# Side-chain requirements of an antibody Fv directed at the ATP synthase epsilon chain

The target, the ATP synthase epsilon chain, is modelled with this sequence: MSALKVELVAADRKVWEGEAASVSARSIDGELGILPGHTPLLGVLVTGDVRIHTGGGTETVTIDSGFLSVDHDRVVIVADNVDAASLTSAQTA

The starting design is an antibody Fv: VH: QVQLVQSGAEVKKPGASVKVSCKASGYTFIRYFLHWVRQAPGQGLEWMGYIIPVWGKTNYHQNFKDRVTMTRDTSISTAYMELSRLRSDDTAVYYCARLIQIEKHGASFDPWGQGTTVTVSS VL: DIVMSQSPSSLSASVGDRVTITCKSSQSIYNEYAGKNLLAWYQQKPGKSPKLLIYWASSRASGVPDRFSGSGSGTDFTLTISSLQPEDFATYYCQQDLSGYTFGQGTKLEIK

In silico complex, binder last:
């Protein structure tokens, strides 16, 4: 099974990156669930949780607004504000 | 109605640059990838790259990455493609196109702009 | 890049004819997660921009007449026009988006 390559960006810096089995988020059009092989999508995110499901568990971050792009298994989440206290994985950037 | 309207035809000399504009109307500009595709006379379509309008990030095809710059101005719902160091084989019609999601898992280009003819000759 | 090869390069046909155009990809364009072949067909009339006809190899886009159909899987795909109309004389392109975005070289359909 392929993996997603995920980046979470806030305040113009990379807050988290890593591989994931899936990403879920709340968009203005409803809940988004992103798995490997997902068609290209640009989503506008609303207040809620972004969940990044990794091999090591689920990273959950709360955002107020932002966007999500997916293109050929690369997922980028850009948020204005992120509660980074909930992140448990290494922030390598 | 959903439209992409492009700037007019250009005639350029080798070594010059060209900047083509693509104005969107009838939809929320920032919500969709905006792609550029060109077509040389009598040839097929060649994908050049895209821009993510809300963020401004780009993805360029390898063949163009050192000569193309894609930008946008979200306040006027307009994308731009600039191609530098023009050669005669850059003569083509240049299209912008919106990538839309069809159903849960499909994507396609709709609409396309009307095209901008760029002619490069000495 | 995944190479898309169309055949024939051109053909002539009469109104009412059944026409078949083929497209071959250099590797499978089947997406196992979506359960679909990521193949689209576009129609382009002279002086106009391309128009989507078929996506996922066989699904007809909105407003496209029933005479247009797509089939195939893996690497081999076919566009069929069951009974040509005067407005169908155009150039047809296949396009994949499994890995990047590449188009076939086109098939020009001319009136006989």
């Amino acid at each position: 099974m392929s993996a997603l390559k995920v980046e979470l960006v806030a305040a113009d810096r990379k807050v988290w990156e890593g591989e994931a089995a899936s990403v879920s988020a709340r968009s203005i059009d409803g809940e988004l669930g992103i798995l490997p092989g997902h068609t290209p999508l640009l989503g506008v995110l609303v207040t809620g949780d972004v969940r990044i499901h990794t091999g090591g568990g689920t990273e959950t971050v709360t955002i107020d607004s932002g966007f999500l792009s997916v293109d050929h298994d690369r997922v980028v989440i850009v948020a204005d504000n992120v509660d980074a206290a909930s992140l448990t994985s290494a922030q390598t950037a | 109605q959903v439209q992409l309207v492009q700037s007019g035809a250009e005639v350029k000399k080798p070594g010059a640059s060209v900047k083509v504009s693509c104005k969107a109307s009838g939809y929320t500009f920032i919500r969709y990838f905006l792609h550029w595709v060109r077509q040389a006379p009598g040839q097929g379509l060649e994908w050049m790259g895209y821009i993510i309008p809300v963020w401004g990030k780009t993805n360029y095809h390898q063949n163009f990455k050192d000569r193309v710059t894609m930008t946008r101005d979200t306040s006027i719902s307009t994308a731009y493609m600039e191609l530098s160091r023009l050669r005669s084989d850059d003569t083509a019609v240049y299209y912008c196109a919106r990538l839309i999601q069809i159903e849960k898992h499909g994507a396609s280009f709709d609409p396309w702009g009307q095209g901008t003819t760029v002619t490069v000759s000495s | 890049d995944i190479v898309m090869s169309q055949s024939p390069s051109s053909l002539s046909a009469s109104v009412g004819d059944r026409v078949t155009i083929t497209c071959k990809s250099s590797q499978s364009i089947y997406n196992e997660y979506a359960g679909k072949n990521l193949l689209a067909w576009y129609q382009q009339k002279p002086g106009k921009s391309p128009k989507l006809l078929i996506y996922w190899a066989s699904s007809r886009a909105s407003g496209v007449p029933d005479r247009f159909s797509g089939s195939g899987s893996g690497t081999d795909f076919t566009l069929t026009i069951s009974s040509l109309q005067p407005e169908d004389f155009a150039t047809y392109y296949c396009q994949q988006d499994l890995s990047g975005y590449t188009f076939g070289q086109g098939t020009k359909l001319e009136i006989k």

The site combines a largely hydrophobic strand surface, including target L41, L42, V44, F67, V76 and V78, with a loop running from L35 to P40. The target also presents polar side chains here, among them D29, S69, D71, H72 and R74. Binder residues are marked HC for the heavy chain or LC for the light chain, and numbering is sequential along each chain.

All structures and outcomes are computed rather than measured, and reflect how a structure prediction model rates each variant's interface. Each variant is built on and compared with the running best, initially the starting design.

## 1. HC I52F + HC L99W

Two aliphatic residues become aromatic: HC I52, which rests on target L42 from CDR-H2, and HC L99, which meets target P40 from CDR-H3. The pair is predicted to be deleterious and is not kept. The model cannot place the variant reliably. Crowding by the larger rings is plausible, but either change could be responsible.

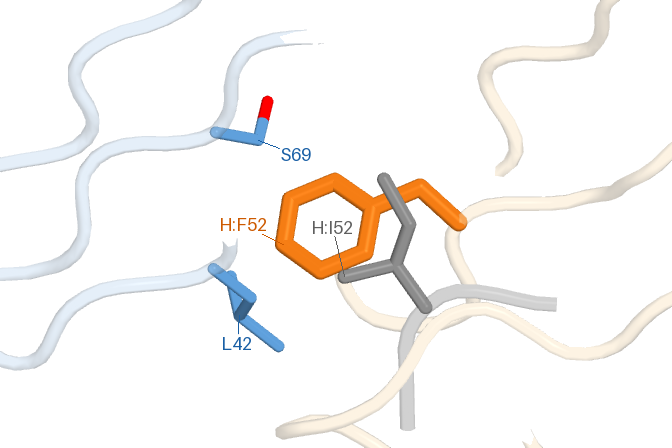
HC I52F beside target L42 and S69, with the old side chain in gray, the new one in orange and target residues in blue. Throughout, dashed lines are the polar contacts of just the one model drawn; a bond that most other predictions lack is treated as absent in the text.

## 2. HC R31S + LC N31D

In CDR-H1, HC R31 forms a salt bridge with target D29 and lies against V44. In CDR-L1, LC N31 hydrogen-bonds to the backbone of target G37. Replacing both is predicted to be deleterious, so the starting design stands. No dependable structure results, but serine cannot form the salt bridge and aspartate lacks the amide hydrogen-bond donor, and either loss might matter.

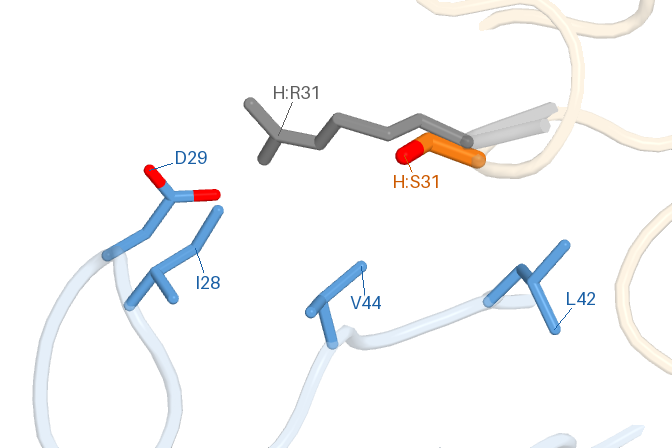
HC R31S, overlaid on the earlier design's pose, with target I28, D29, L42 and V44.

## 3. HC V54P + LC D97E

HC V54 in CDR-H2 contacts target F67, while LC D97 in CDR-L3 makes a backbone hydrogen bond with target H72. This variant is predicted to be beneficial and becomes the running best.

HC P54 touches target L42 as well as F67, and LC E97 retains the backbone bond. Nearby, HC I30 gains contact with target F67, and HC W55 with target L42 and S69. Proline may settle its loop against the hydrophobic strands, although its contribution cannot be separated from that of the glutamate.

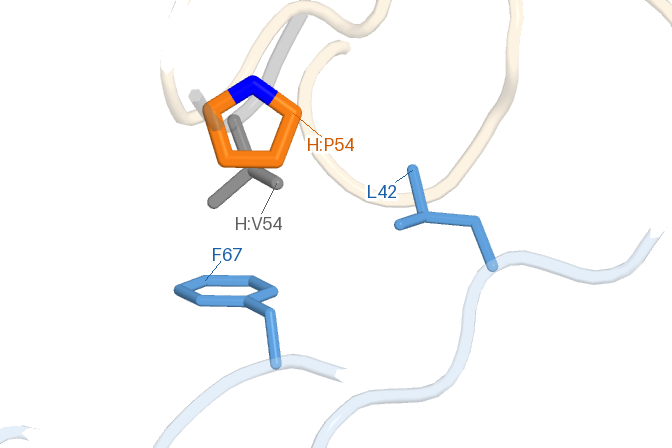
HC V54P with target L42 and F67.

## 4. HC Q101Y

HC Q101 in CDR-H3 only grazes target T39, P40 and L41. Tyrosine here is predicted to be strongly deleterious, and glutamine stays. The new contacts are uncertain, but a rigid ring may not fit where a slender, flexible amide does. Light contact need not mean spare room.

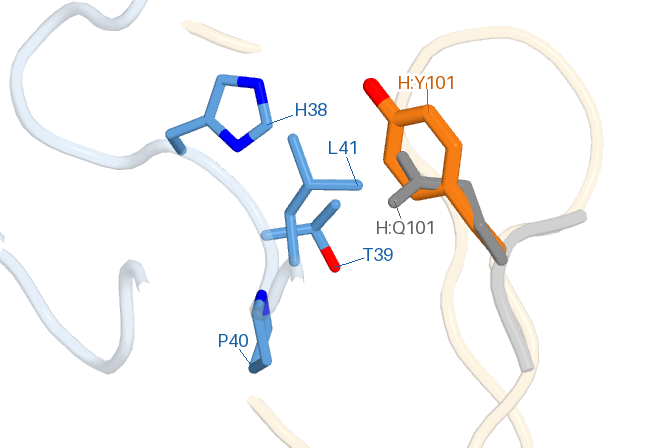
HC Q101Y with target H38, T39, P40 and L41.

## 5. HC P54W + HC N59R

Both changes fall in CDR-H2, where HC P54 sits against target L42 and F67 and HC N59 just reaches target D71. Together they are predicted to be strongly deleterious and are discarded. The model settles on no clear arrangement. Tryptophan may disrupt the compact packing around the proline, though the long, charged arginine could also be at fault.

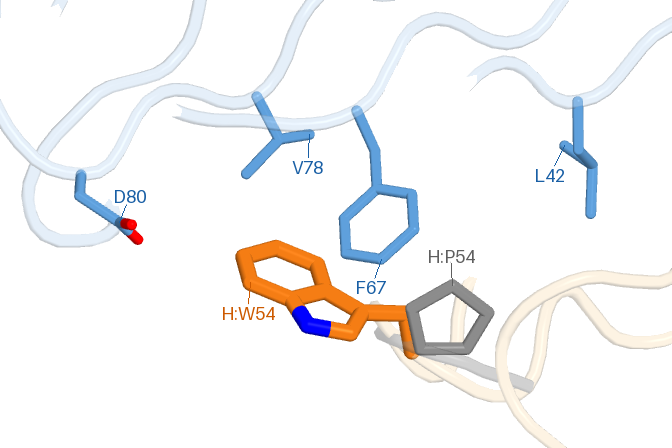
HC P54W with target L42, F67, V78 and D80.

## 6. HC F33W

HC F33 in CDR-H1 lies at the centre of the site, against target L41, L42, S69 and D71. Enlarging it to tryptophan is predicted to be strongly deleterious, and the running best is unchanged. Without a trustworthy complex the cause must be inferred, but the indole is probably too broad for this space.

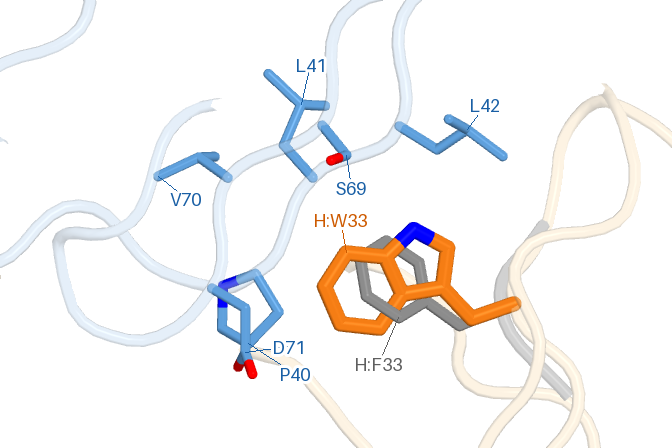
HC F33W with target P40 to L42 and S69 to D71.

## 7. HC I52V + LC S99R

HC I52 packs against target L42, whereas LC S99 in CDR-L3 merely brushes target H72. The combination is predicted to be neutral and is not carried forward. Valine still reaches target L42, and arginine remains marginal to target H72. The preserved contacts suggest that a slightly smaller aliphatic residue suffices at HC 52.

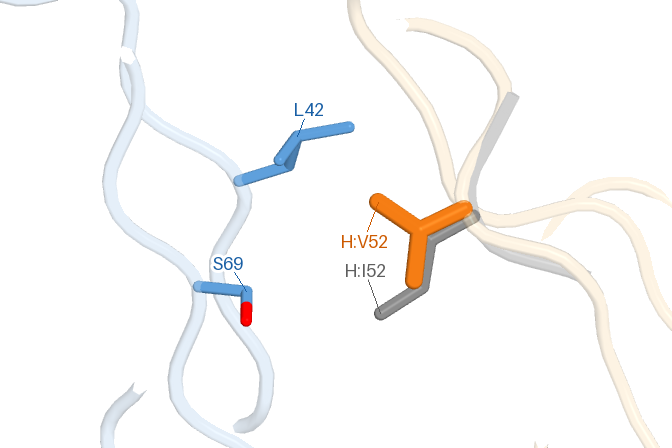
HC I52V with target L42 and S69.

## 8. HC F33R

Arginine replaces the HC F33 ring that contacts target L41, L42, S69 and D71. The change is predicted to be strongly deleterious and is dropped. No binding geometry is well supported. Although target D71 offers an opposite charge, burying a guanidinium group beside the leucines probably costs more than pairing could return.

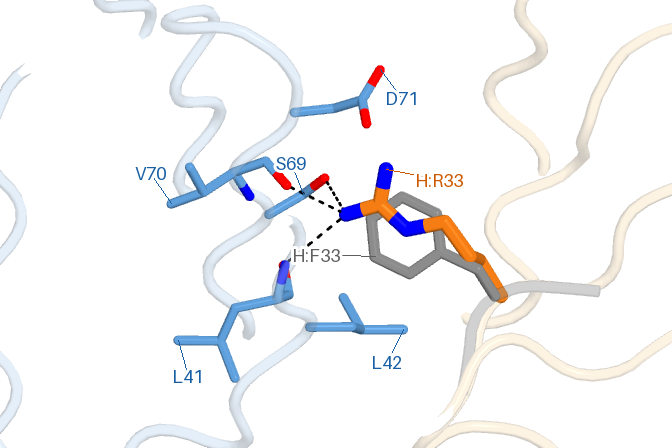
HC F33R with target L41, L42, S69, V70 and D71.

## 9. HC F33Y

This change adds a hydroxyl to HC F33, which faces target L41, L42, S69 and D71. It is predicted to be neutral, so phenylalanine is retained. Tyrosine keeps the packing and hydrogen-bonds to the backbone of target L41 and V70, while HC Q101 gains contact with target L41. The new bonds may only repay the cost of removing the hydroxyl from water.

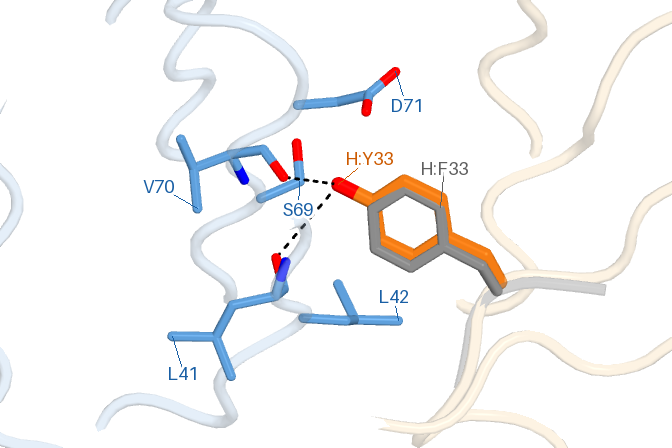
HC F33Y with target L41, L42, S69, V70 and D71.

## 10. LC Y33F + LC S99Y

LC Y33 in CDR-L1 lies along target L35, P36 and G37, and LC S99 sits at the fringe of target H72. The variant is predicted to be neutral and is not adopted.

LC F33 keeps target P36 and G37, and LC Y99 stays peripheral. HC Q101 gains packing with target L41, but HC R31 loses target V44 and HC H105 loses its backbone hydrogen bond with target T39. These shifts may roughly cancel.

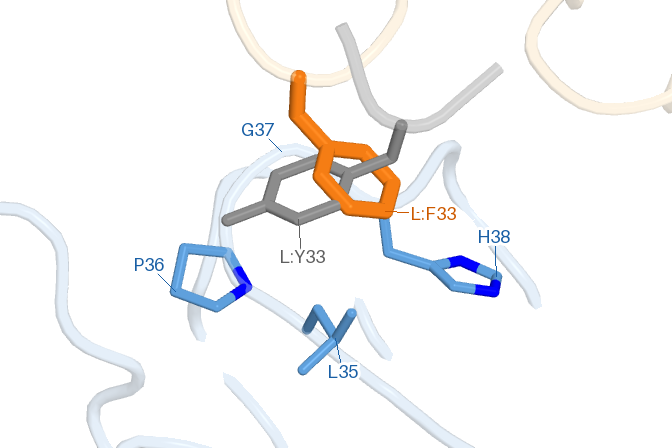
LC Y33F with target L35, P36, G37 and H38.

## 11. HC F33W + HC K104F

Tryptophan again replaces HC F33 against target L41, L42, S69 and D71, now with a change at HC K104, a CDR-H3 residue that skims target T39. The pair is predicted to be strongly deleterious and is set aside, its placement unresolved. Variant 6 shows that the tryptophan alone can produce such a result, so little is learned about HC 104.

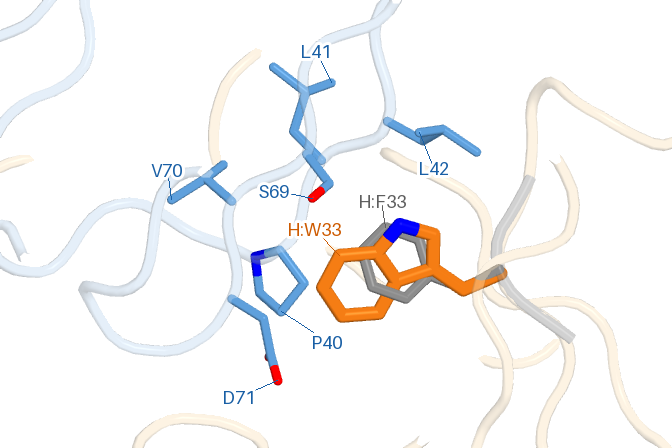
HC F33W, overlaid on the earlier design's pose, with target P40 to L42 and S69 to D71.

## 12. HC F33G + HC G106N

HC F33 loses the side chain that meets target L41, L42, S69 and D71, while HC G106, in slight contact with target T39, acquires one. This exchange is predicted to be strongly deleterious and is not kept. It yields no credible complex. Removing the ring probably leaves a central cavity, and asparagine may separately strain CDR-H3.

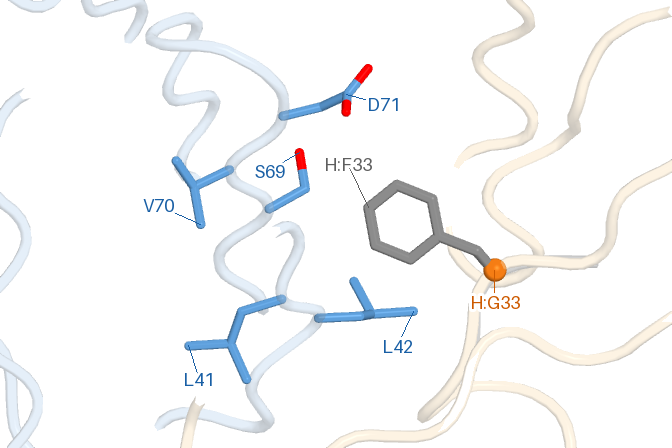
HC F33G, overlaid on the earlier design's pose, with target L41, L42 and S69 to D71.

## 13. HC K57E

HC K57 in CDR-H2 holds its positive charge close to that of target R74. Reversing the charge is predicted to be beneficial, and this variant becomes the running best. HC E57 forms a salt bridge with target R74. Because the change is made alone, the gain belongs to it, most likely through replacing repulsion with attraction.

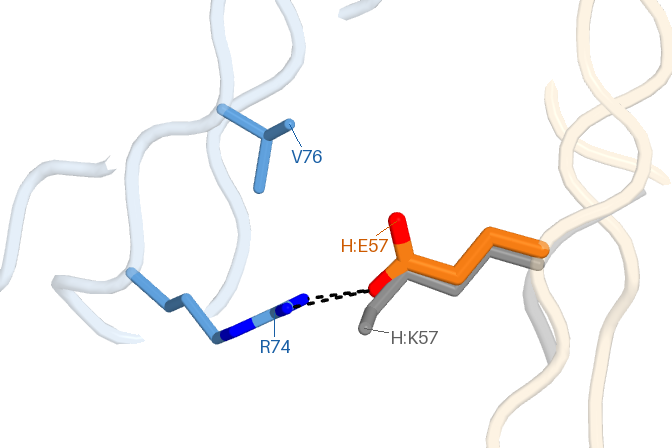
HC K57E with target R74 and V76.

## 14. HC A107I + LC Y33F

HC A107 in CDR-H3 scarcely reaches target T39 and P40, and LC Y33 now rests on target P36 and G37. The two changes are predicted to be beneficial together, and both enter the running best.

HC I107 packs against target P40, LC F33 contacts target L35, G37 and H38, and LC G100 gains a backbone hydrogen bond with target H72. Better nonpolar coverage of the target loop is a plausible explanation. LC Y33F also appears in neutral variant 10, but with a different partner and background, so neither change is isolated.

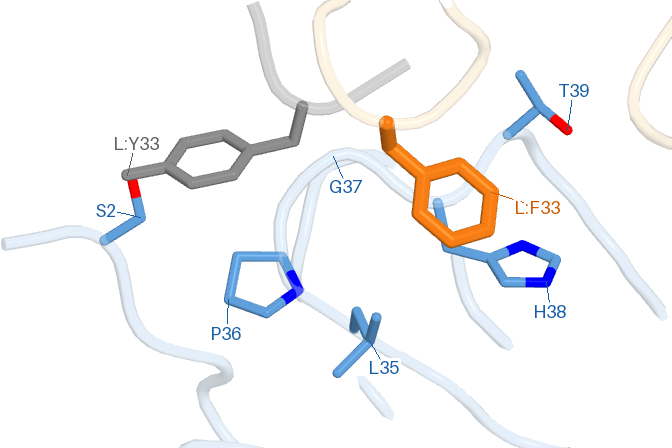
LC Y33F with target S2 and L35 to T39.

## 15. HC F33L + LC L38R

In the new running best, HC F33 covers target P40, L41, L42 and S69, and LC L38 in CDR-L1 lightly touches target T39. Changing both is predicted to be strongly deleterious, and neither change survives. The contacts cannot be assigned with confidence. Leucine may fill the ring's flat space poorly, or arginine may bring unwanted bulk and charge to the target loop.

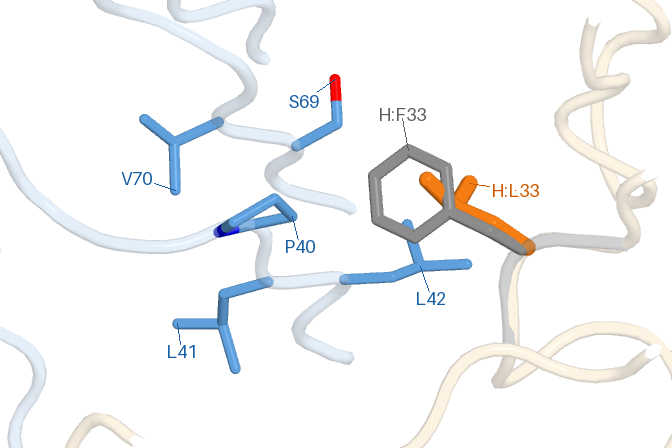
HC F33L, overlaid on the earlier design's pose, with target P40 to L42, S69 and V70.

## 16. HC F33V + LC N31Y

This variant shrinks HC F33, which contacts target P40, L41, L42 and S69, and enlarges LC N31, the hydrogen-bond partner of the target G37 backbone. It is predicted to be strongly deleterious and is rejected. The modelled orientation is unreliable, but lost central packing, a lost bond to the loop, or both could account for the result.

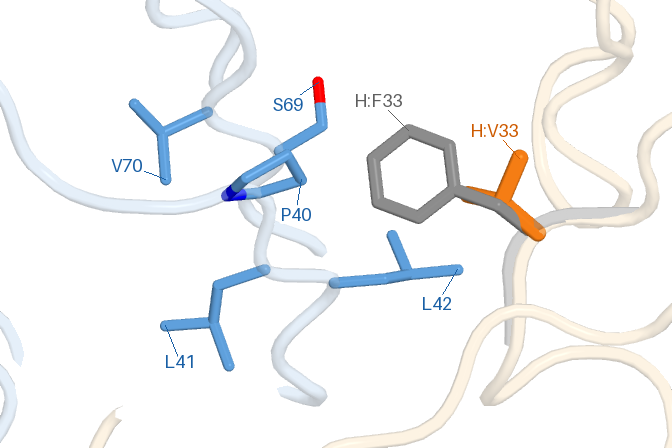
HC F33V, overlaid on the earlier design's pose, with target P40 to L42, S69 and V70.

## 17. HC Y50F + HC I107T

HC Y50 in CDR-H2 both leans on and hydrogen-bonds to target D71, while HC I107 meets target P40. The substitutions are predicted to be neutral, leaving the running best in place. HC F50 keeps the packing without the bond, and HC T107 makes only glancing contact with target T39 and P40. The contacts do not explain why these losses are tolerated.

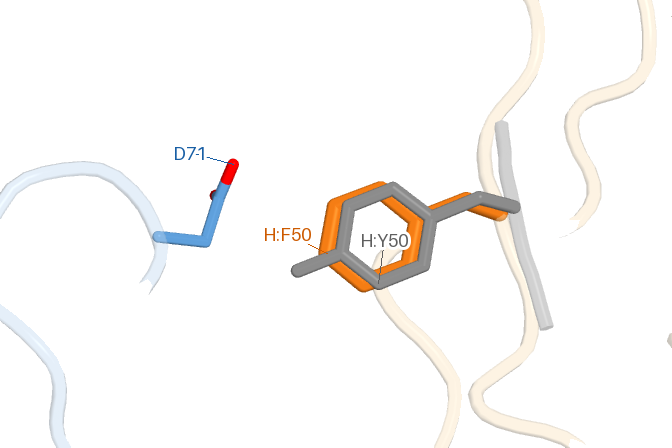
HC Y50F with target D71.

## 18. HC F33Y + LC S99T

Tyrosine replaces HC F33 against target P40, L41, L42 and S69, and threonine replaces LC S99 at the edge of target H72. The variant is predicted to be strongly deleterious and is not retained.

No reliable structure explains this, and both HC F33Y and larger residues at LC 99 appear in earlier neutral variants. The intervening changes may leave less room for the hydroxyl, or the branched threonine may disturb CDR-L3.

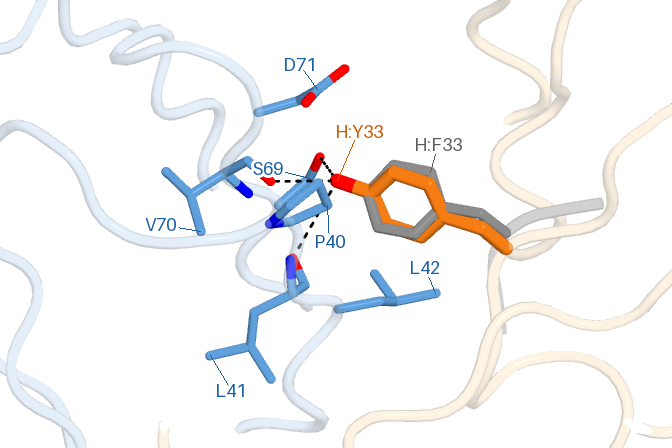
HC F33Y with target P40 to L42 and S69 to D71.

## The resulting design and the target's preferences

The best design overall is variant 14, which carries HC V54P + HC K57E + HC A107I + LC Y33F + LC D97E: VH: QVQLVQSGAEVKKPGASVKVSCKASGYTFIRYFLHWVRQAPGQGLEWMGYIIPPWGETNYHQNFKDRVTMTRDTSISTAYMELSRLRSDDTAVYYCARLIQIEKHGISFDPWGQGTTVTVSS VL: DIVMSQSPSSLSASVGDRVTITCKSSQSIYNEFAGKNLLAWYQQKPGKSPKLLIYWASSRASGVPDRFSGSGSGTDFTLTISSLQPEDFATYYCQQELSGYTFGQGTKLEIK

Its predicted binding is far better than that of the starting design, although the modelled interface is only moderately confident.

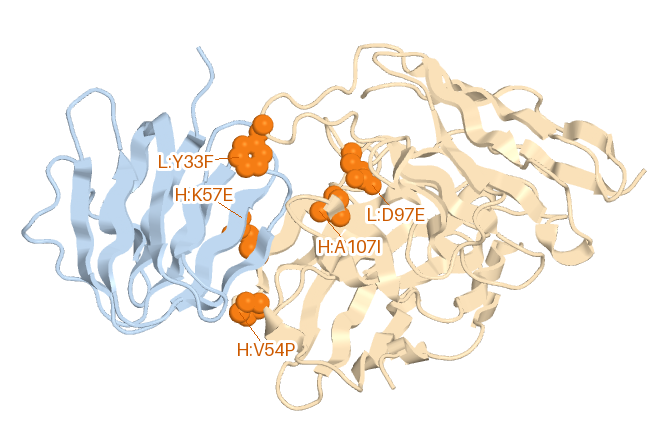
The whole final complex, with the target in pale blue, the binder in pale orange and side chains that differ from the start as orange spheres.

The predictions favor a closely fitted hydrophobic centre, with phenylalanine at HC 33 over target P40, L41, L42 and S69. Beside it, they favor an aliphatic residue at HC 52 and a compact proline at HC 54, with HC W55 spanning the target strands. Around the target loop, the preferred design places nonpolar side chains at HC 99, HC 107 and LC 33, although the evidence for these and for the proline comes from paired changes.

At the polar rim, the clearest preference is for glutamate at HC 57, opposite target R74. The favored design also keeps HC R31 against target D29, LC N31 against the target G37 backbone, and CDR-L3 backbone bonds with target H72. The hydroxyl of HC Y50 appears less important.

The predictions argue against tryptophan or arginine at HC 33, tyrosine at HC 101 and a positive charge at HC 57. Smaller residues at HC 33 and bulky aromatics at HC 52, 54 and 99 occur only in deleterious pairs and also warrant caution, while tyrosine at HC 33 is at best neutral. Overall, the model favors matching charges at the rim while preserving side-chain size and shape at the centre.